# Nanobody replacements against a HAD superfamily hydrolase

The target is a hydrolase of the HAD superfamily from Actinomycetes.

Target sequence: MQSEGSANRVVFWDFDGTLARRRGMWSGALVDALALLGPTTVTAEDLKPGLADGFPWHRPDEVVEVTDATGWWQRLAPVLVRAYRAAGVPAKSAHAAAARVATQFYRADAWELIDGATAALGLTRENGYRNVILSNHGPELAELVAALGLDRWIDLVITSALVGAEKPNPRIFRHALRVSDAGSDCWMVGDNPAADVQGARAVGIRAILADGAYADARGVTVVEAAHQIVGRSGSSSGPGHVRMRDGIADA

Starting nanobody, numbered sequentially along the chain: QVQLVESGGGLVQPGGSLRLSCAASGFIFGISAMTWVRQAPGKGPEWIAVIKGDGSIYRTDSTKGRFTISRDNAKNTLYLQMTSLKPEDTALYYCAKLLILRGEGKIDYRGPGTQVTVSS

Computed backbone of the complex, before any changes:
Amino acid sequence: MQSEGSANRVVFWDFDGTLARRRGMWSGALVDALALLGPTTVTAEDLKPGLADGFPWHRPDEVVEVTDATGWWQRLAPVLVRAYRAAGVPAKSAHAAAARVATQFYRADAWELIDGATAALGLTRENGYRNVILSNHGPELAELVAALGLDRWIDLVITSALVGAEKPNPRIFRHALRVSDAGSDCWMVGDNPAADVQGARAVGIRAILADGAYADARGVTVVEAAHQIVGRSGSSSGPGHVRMRDGIADA
Amino acid sequence: QVQLVESGGGLVQPGGSLRLSCAASGFIFGISAMTWVRQAPGKGPEWIAVIKGDGSIYRTDSTKGRFTISRDNAKNTLYLQMTSLKPEDTALYYCAKLLILRGEGKIDYRGPGTQVTVSS
């Protein structure tokens, strides 16, 4: 077992509410898709009840067979149609709008970076950490990450759609540790206390609760999380370490 | 089903121009990084240019700015404007959808290509 000599220092980052957010989230995307068919009085609030169940992350104990992007969206389509129908959208329009949701949800100009996201990613990278996105998301997440200009700071993108397991299921966390070649110096930063923090801790990953898009300010900023991470690793260097660390020498 | 269909190739005289098109369907074009690649007979593939979802463009030095990549997200179409064509530009030109991470692109899907022949 050679993992210790080559093992990486890794920070796992949630995406939604931690590094970026989409205007209106899923209900906003459904409104955007419906609006392509013509003027509508349906609001995001009208759509939220139908979106409260049926997504893969609503059943995180289930593991599913990984398909392609088309298959993933086809599995989700009935949930989207039912949400539209529950909001009073006629069946024909509901199916037409549901077919457009993927493009609207993953439209780059509907997303914005969380304040401090690039600074936080930069700080951890400068201090020898690989940055890995670990998110309950659709199959197109890596493309969105690149479209938002985050790819230069991100070593891997792990989306649940391409793993077949959702946070907090230990399977996705164990997968993340394996594919990132993570050593004992690894962290999870996310804004969901159950999916991110408790899920990571259940498999031995240290976790920091980030201040999230869900209007609960119980966490720290992503920049503060980055400082906590690099501050703790720096204090463990001990006597005899060299002045430069980036892969040049060990203590 | 991902589909990429190139067009606009053909026979052209040295010094001429061509505009290649790549019609895309079956994926979210507007956030996808796209590229043009060429392959001459008996040679390995040579990437020409990449255009990312944010509009950033990266190009190889080998065409010395004679080729310009562009996209029209409303039409789900990728373009390559080629000018000052030379016989060594003779190749099969194909478009591809990329996955980009850490500045490194991996071809996800490619089209069948369109032949460009530069000859008098």

All structures here are computed, and every effect on binding is a prediction drawn from them, not a measurement.

## Candidate 1

Problem: Is the I31Q variant, altered in CDR1, worth pursuing for binding?

Solution: No, it is predicted to bind far worse. I31 rests against target Y106, A108, E143, L144 and A147, whereas the variant cannot be placed reliably. This largely nonpolar patch probably offers little compensation for burying a polar amide.

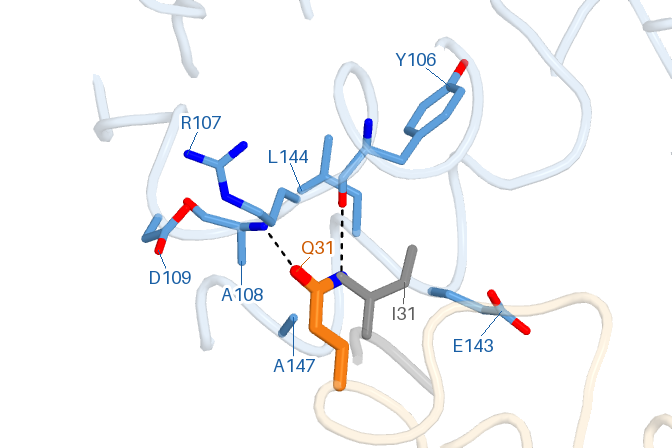
I31Q, with the old side chain gray, the new one orange, and target residues including Y106, A108 and L144 blue. Here and below, any dashes link polar atoms that lie close in one sampled model; the text follows the consensus of the predictions, so the two can differ.

## Candidate 2

Problem: If you tried S32M in CDR1 with K97I and L99I in CDR3, what outcome would you anticipate?

Solution: A steep predicted decline. All three original residues meet target E143: S32 marginally, L99 by packing, and K97 through a salt bridge. No dependable complex emerges after the replacements. Losing the charge pair is a plausible cause, but its effect is not isolated.

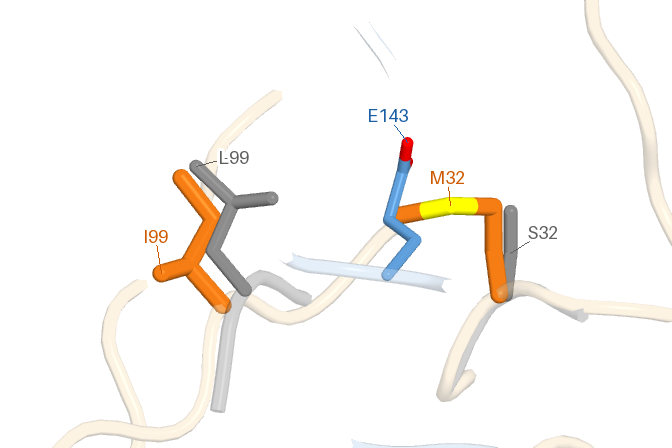
L99I and S32M near target E143, with the variant overlaid on the earlier pose.

## Candidate 3

Problem: How does R102Y, in CDR3, change affinity for the target?

Solution: It lowers the predicted affinity. R102 forms a salt bridge with target D155 and a backbone hydrogen bond with target D151. Tyrosine only grazes D155, and the binder shifts. The neutral ring seems a poor substitute for those polar interactions.

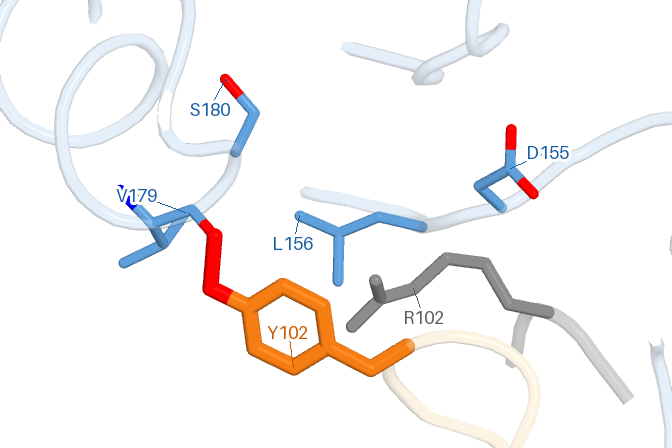
R102Y near target D155 and L156, with the old binder overlaid on the new pose.

## Candidate 4

Problem: Say what K52R in CDR2, with R102N and D108Q in CDR3, does to the interaction.

Solution: It tightens the modelled interaction, and this candidate replaces the starting design as the running best. R52 keeps the salt bridge to target D151 and adds a hydrogen bond to the backbone of target A146. N102 trades the salt bridge with target D155 for hydrogen bonds to target R125 and D155, while its backbone pairs with target I154 as well as D151.

D108Q removes a negative charge beside target E143, probably easing repulsion. The binder also shifts, and its L99 meets target A142. Any of the three replacements could contribute to the gain.

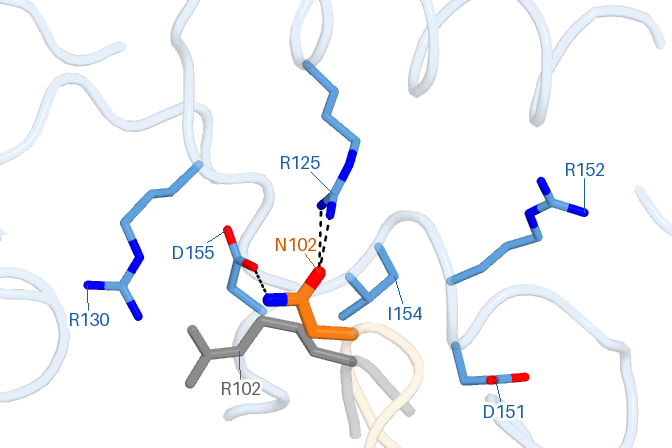
R102N among target R125, D151, I154 and D155.

## Candidate 5

Problem: Which direction does binding move with I31Y in CDR1?

Solution: Sharply downward, by prediction. I31 fits among target Y106, A108, E143 and A147, but the tyrosine variant finds no convincing placement. Together with the glutamine result, this suggests that the site needs a compact, nonpolar side chain.

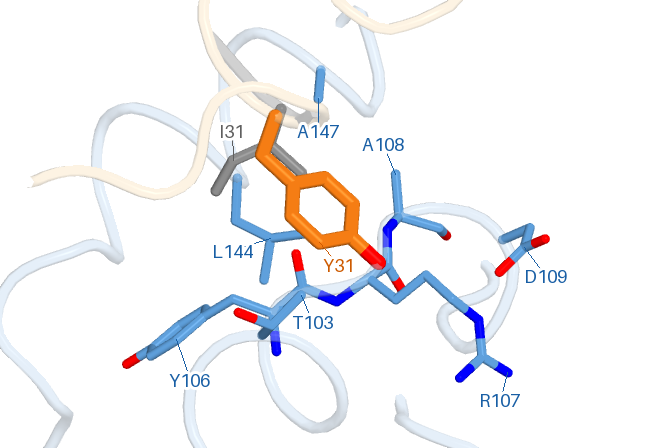
I31Y overlaid on the earlier pose, near target Y106, A108 and A147.

## Candidate 6

Problem: Is the R52F variant, altered in CDR2, worth pursuing for binding?

Solution: No, its computed binding is far worse. R52 bonds to the target's D151 carboxylate and A146 backbone. Phenylalanine has neither the charge nor the hydrogen bond donors for this, which may explain why the variant has no well-defined position on the target.

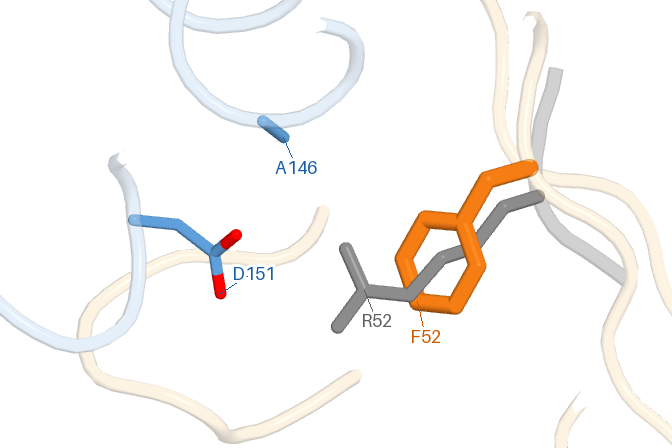
R52F beside target A146 and D151.

## Candidate 7

Problem: If you tried G103H in CDR3, what outcome for binding would you anticipate?

Solution: A predicted decline. Glycine lightly brushes target D151 and R152. Histidine packs against R152, but binder I100 loses its contact with D151. The added side chain may disturb the loop more than its new contact can repay.

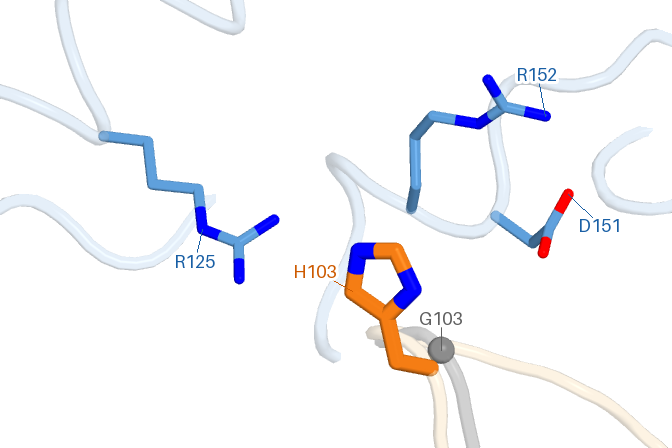
G103H near target R125, D151 and R152.

## Candidate 8

Problem: How does I28Y, in CDR1, change affinity for the target?

Solution: It is expected to lower affinity greatly. I28 lies against target A102, Y106 and E140, while the tyrosine variant's placement is uncertain. A long, flat ring may not fit where the smaller branched chain does.

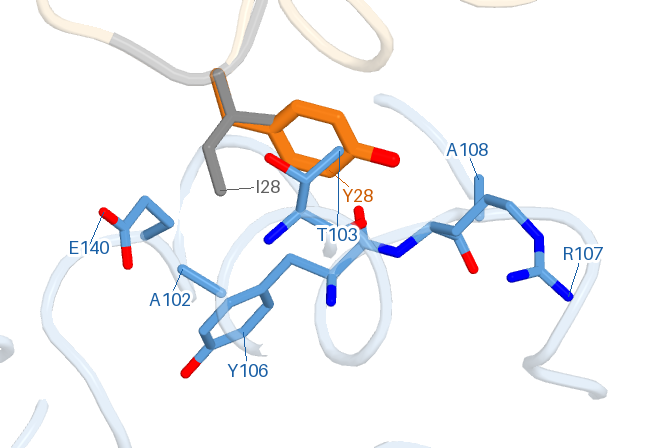
I28Y overlaid on the earlier pose, near target A102, Y106 and E140.

## Candidate 9

Problem: Say what I100Y, in CDR3, does to the interaction with the target.

Solution: It tightens the predicted interaction and joins the running best. Like isoleucine, Y100 packs against target D151. The new contacts arise nearby: binder L99 meets target E143, and binder G103 forms a backbone hydrogen bond with D151. The ring may help seat the whole loop.

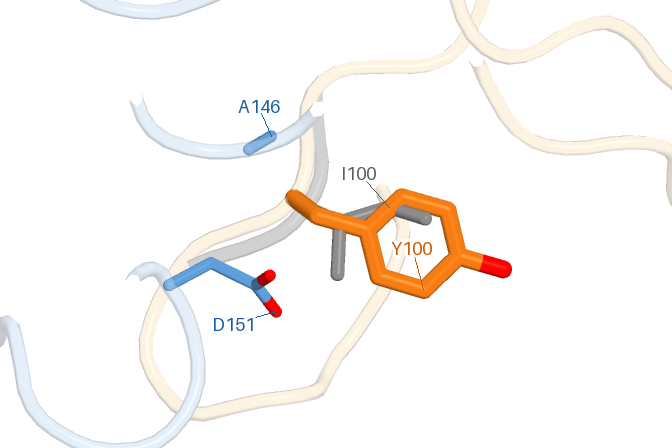
I100Y beside target A146 and D151.

## Candidate 10

Problem: Which direction does binding move with I28F in CDR1?

Solution: Far downward in the model. F28 still touches target Y106 and E140 but exchanges target A102 for T103. The binder shifts, its I31 losing target A147 and its L99 losing target E143. Since tyrosine also fares badly here, aromatic bulk is a likelier problem than the hydroxyl group.

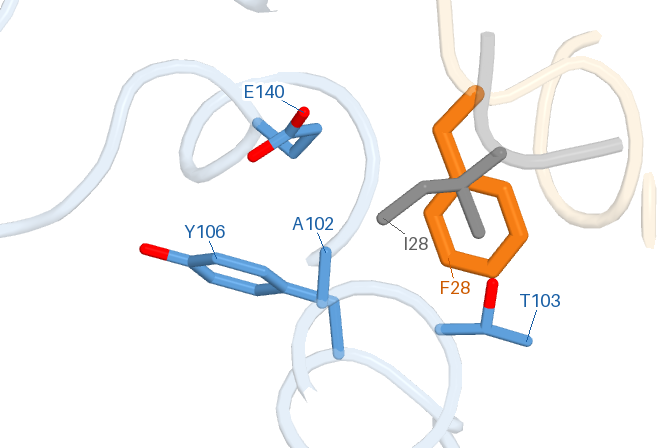
I28F among target A102, T103, Y106 and E140.

## Candidate 11

Problem: Is the L101I variant, altered in CDR3, worth pursuing for binding?

Solution: Not for binding, which is predicted to be about the same, so L101 stays. Leucine contacts target L156, while isoleucine contacts neighboring D155. These equally sized nonpolar residues apparently make comparable contributions.

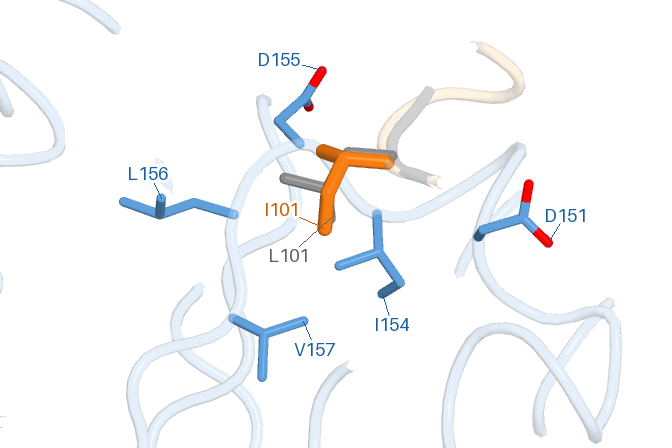
L101I near target I154, D155 and L156.

## Candidate 12

Problem: If you tried D54I in CDR2 with Y100H and L101M in CDR3, what would you anticipate?

Solution: A large decline in computed binding. Beforehand, D54 skims target A147, Y100 leans on target D151, and L101 meets target L156. Afterward, the complex is too uncertain to interpret. Altered CDR3 packing could matter, but no single replacement can be blamed.

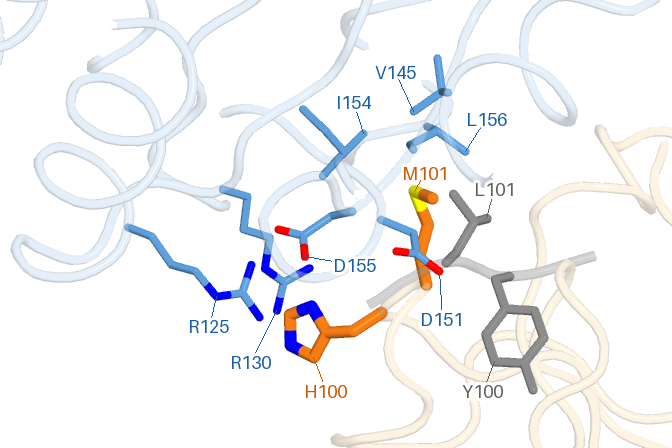
L101M and Y100H near target D151, D155 and L156.

## Candidate 13

Problem: How does G103A, in CDR3, change affinity for the target?

Solution: It lowers the predicted affinity sharply. The G103 backbone hydrogen bonds to target D151, and adding just a methyl group leaves no reliable binding arrangement. With histidine also unfavorable, the loop may need a backbone shape or close approach that glycine best allows.

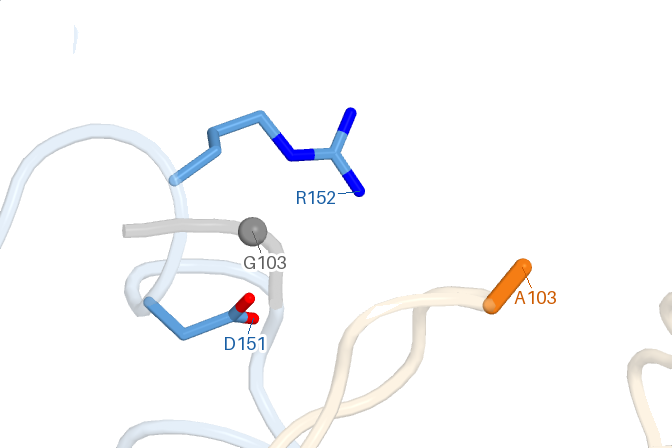
G103A overlaid on the earlier pose, beside target D151 and R152.

## Candidate 14

Problem: Say what K106R, in CDR3, does to the interaction with the target.

Solution: Nothing notable; the modelled interaction holds, and the running best keeps K106. Neither side chain touches the target consistently, and the charge is preserved. Binder K97 gains packing against target E143, without an evident benefit.

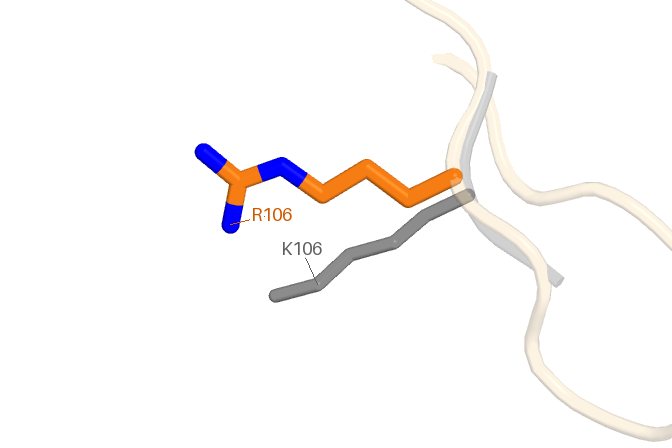
K106R, with no target residue close enough to be drawn.

## Candidate 15

Problem: Which direction does binding move with G53A in CDR2?

Solution: Upward, by prediction, and A53 enters the running best. Glycine scarcely reaches target A147, whereas alanine packs against it. The methyl group probably fills a small nonpolar gap beside the helix. Compare G103A: the same chemical change has opposite effects in different surroundings.

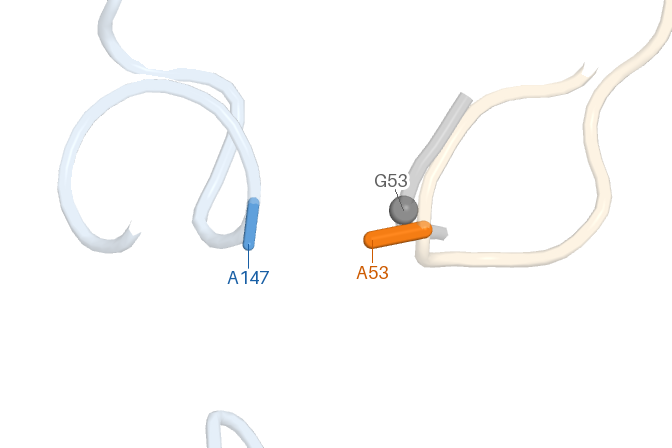
G53A beside target A147, with the old binder overlaid on the new pose.

## Candidate 16

Problem: Is the variant with L98V, Y100R and N102V, all in CDR3, worth pursuing for binding?

Solution: No, it is predicted to bind far worse, with no trustworthy placement. L98 has no lasting target contact, but Y100 packs against target D151, and N102 hydrogen bonds to target R125 and the backbone of D151 and I154. Valine cannot supply asparagine's side-chain hydrogen bonding, though the other replacements may matter as much.

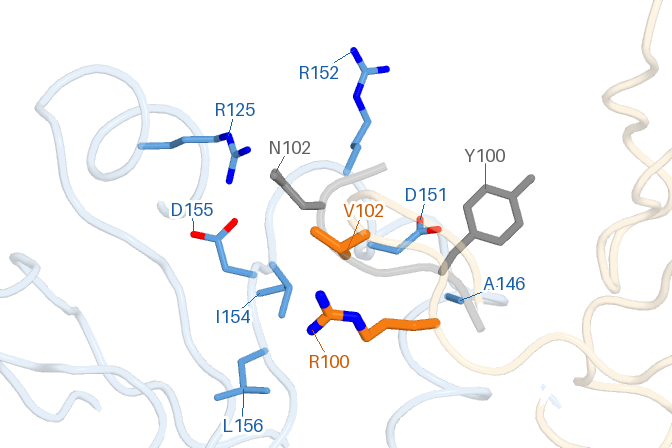
N102V and Y100R near target R125, D151 and I154.

## What this target wants from a binder

The overall best is candidate 15, which carries K52R, G53A, I100Y, R102N and D108Q. It is predicted to bind far better than the starting design, and its interface is modelled with confidence.

Final sequence: QVQLVESGGGLVQPGGSLRLSCAASGFIFGISAMTWVRQAPGKGPEWIAVIRADGSIYRTDSTKGRFTISRDNAKNTLYLQMTSLKPEDTALYYCAKLLYLNGEGKIQYRGPGTQVTVSS

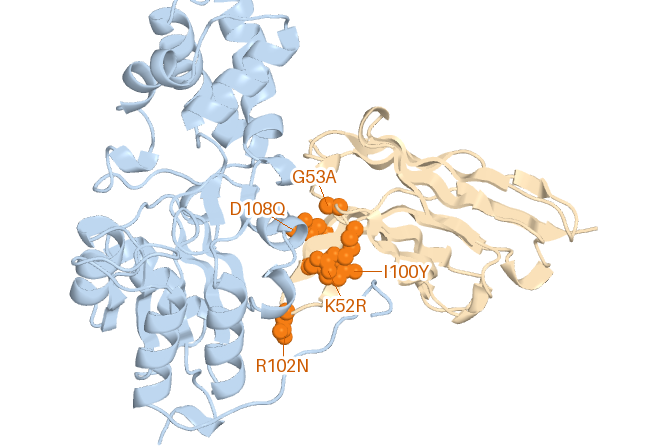
The final complex, with the target pale blue, the binder pale orange, and side chains that differ from the start as orange spheres.

In CDR1, the predictions favor compact, nonpolar isoleucines at 28 and 31, around target Y106. In CDR2, they favor a positive hydrogen bond donor at 52 for target D151 and A146, and alanine at 53 against target A147.

In CDR3, the favored design sets K97 and L99 against target E143, with neutral Q108 nearby, and uses N102 to bond to target R125 and the target backbone. Evidence for these four choices comes largely from combined replacements. Single replacements support tyrosine at 100 and glycine at 103, both against target D151, and either leucine or isoleucine at 101.

The predictions argue against aromatic rings at binder positions 28, 31, 52 and 102, a polar amide at 31, and even a small side chain at 103.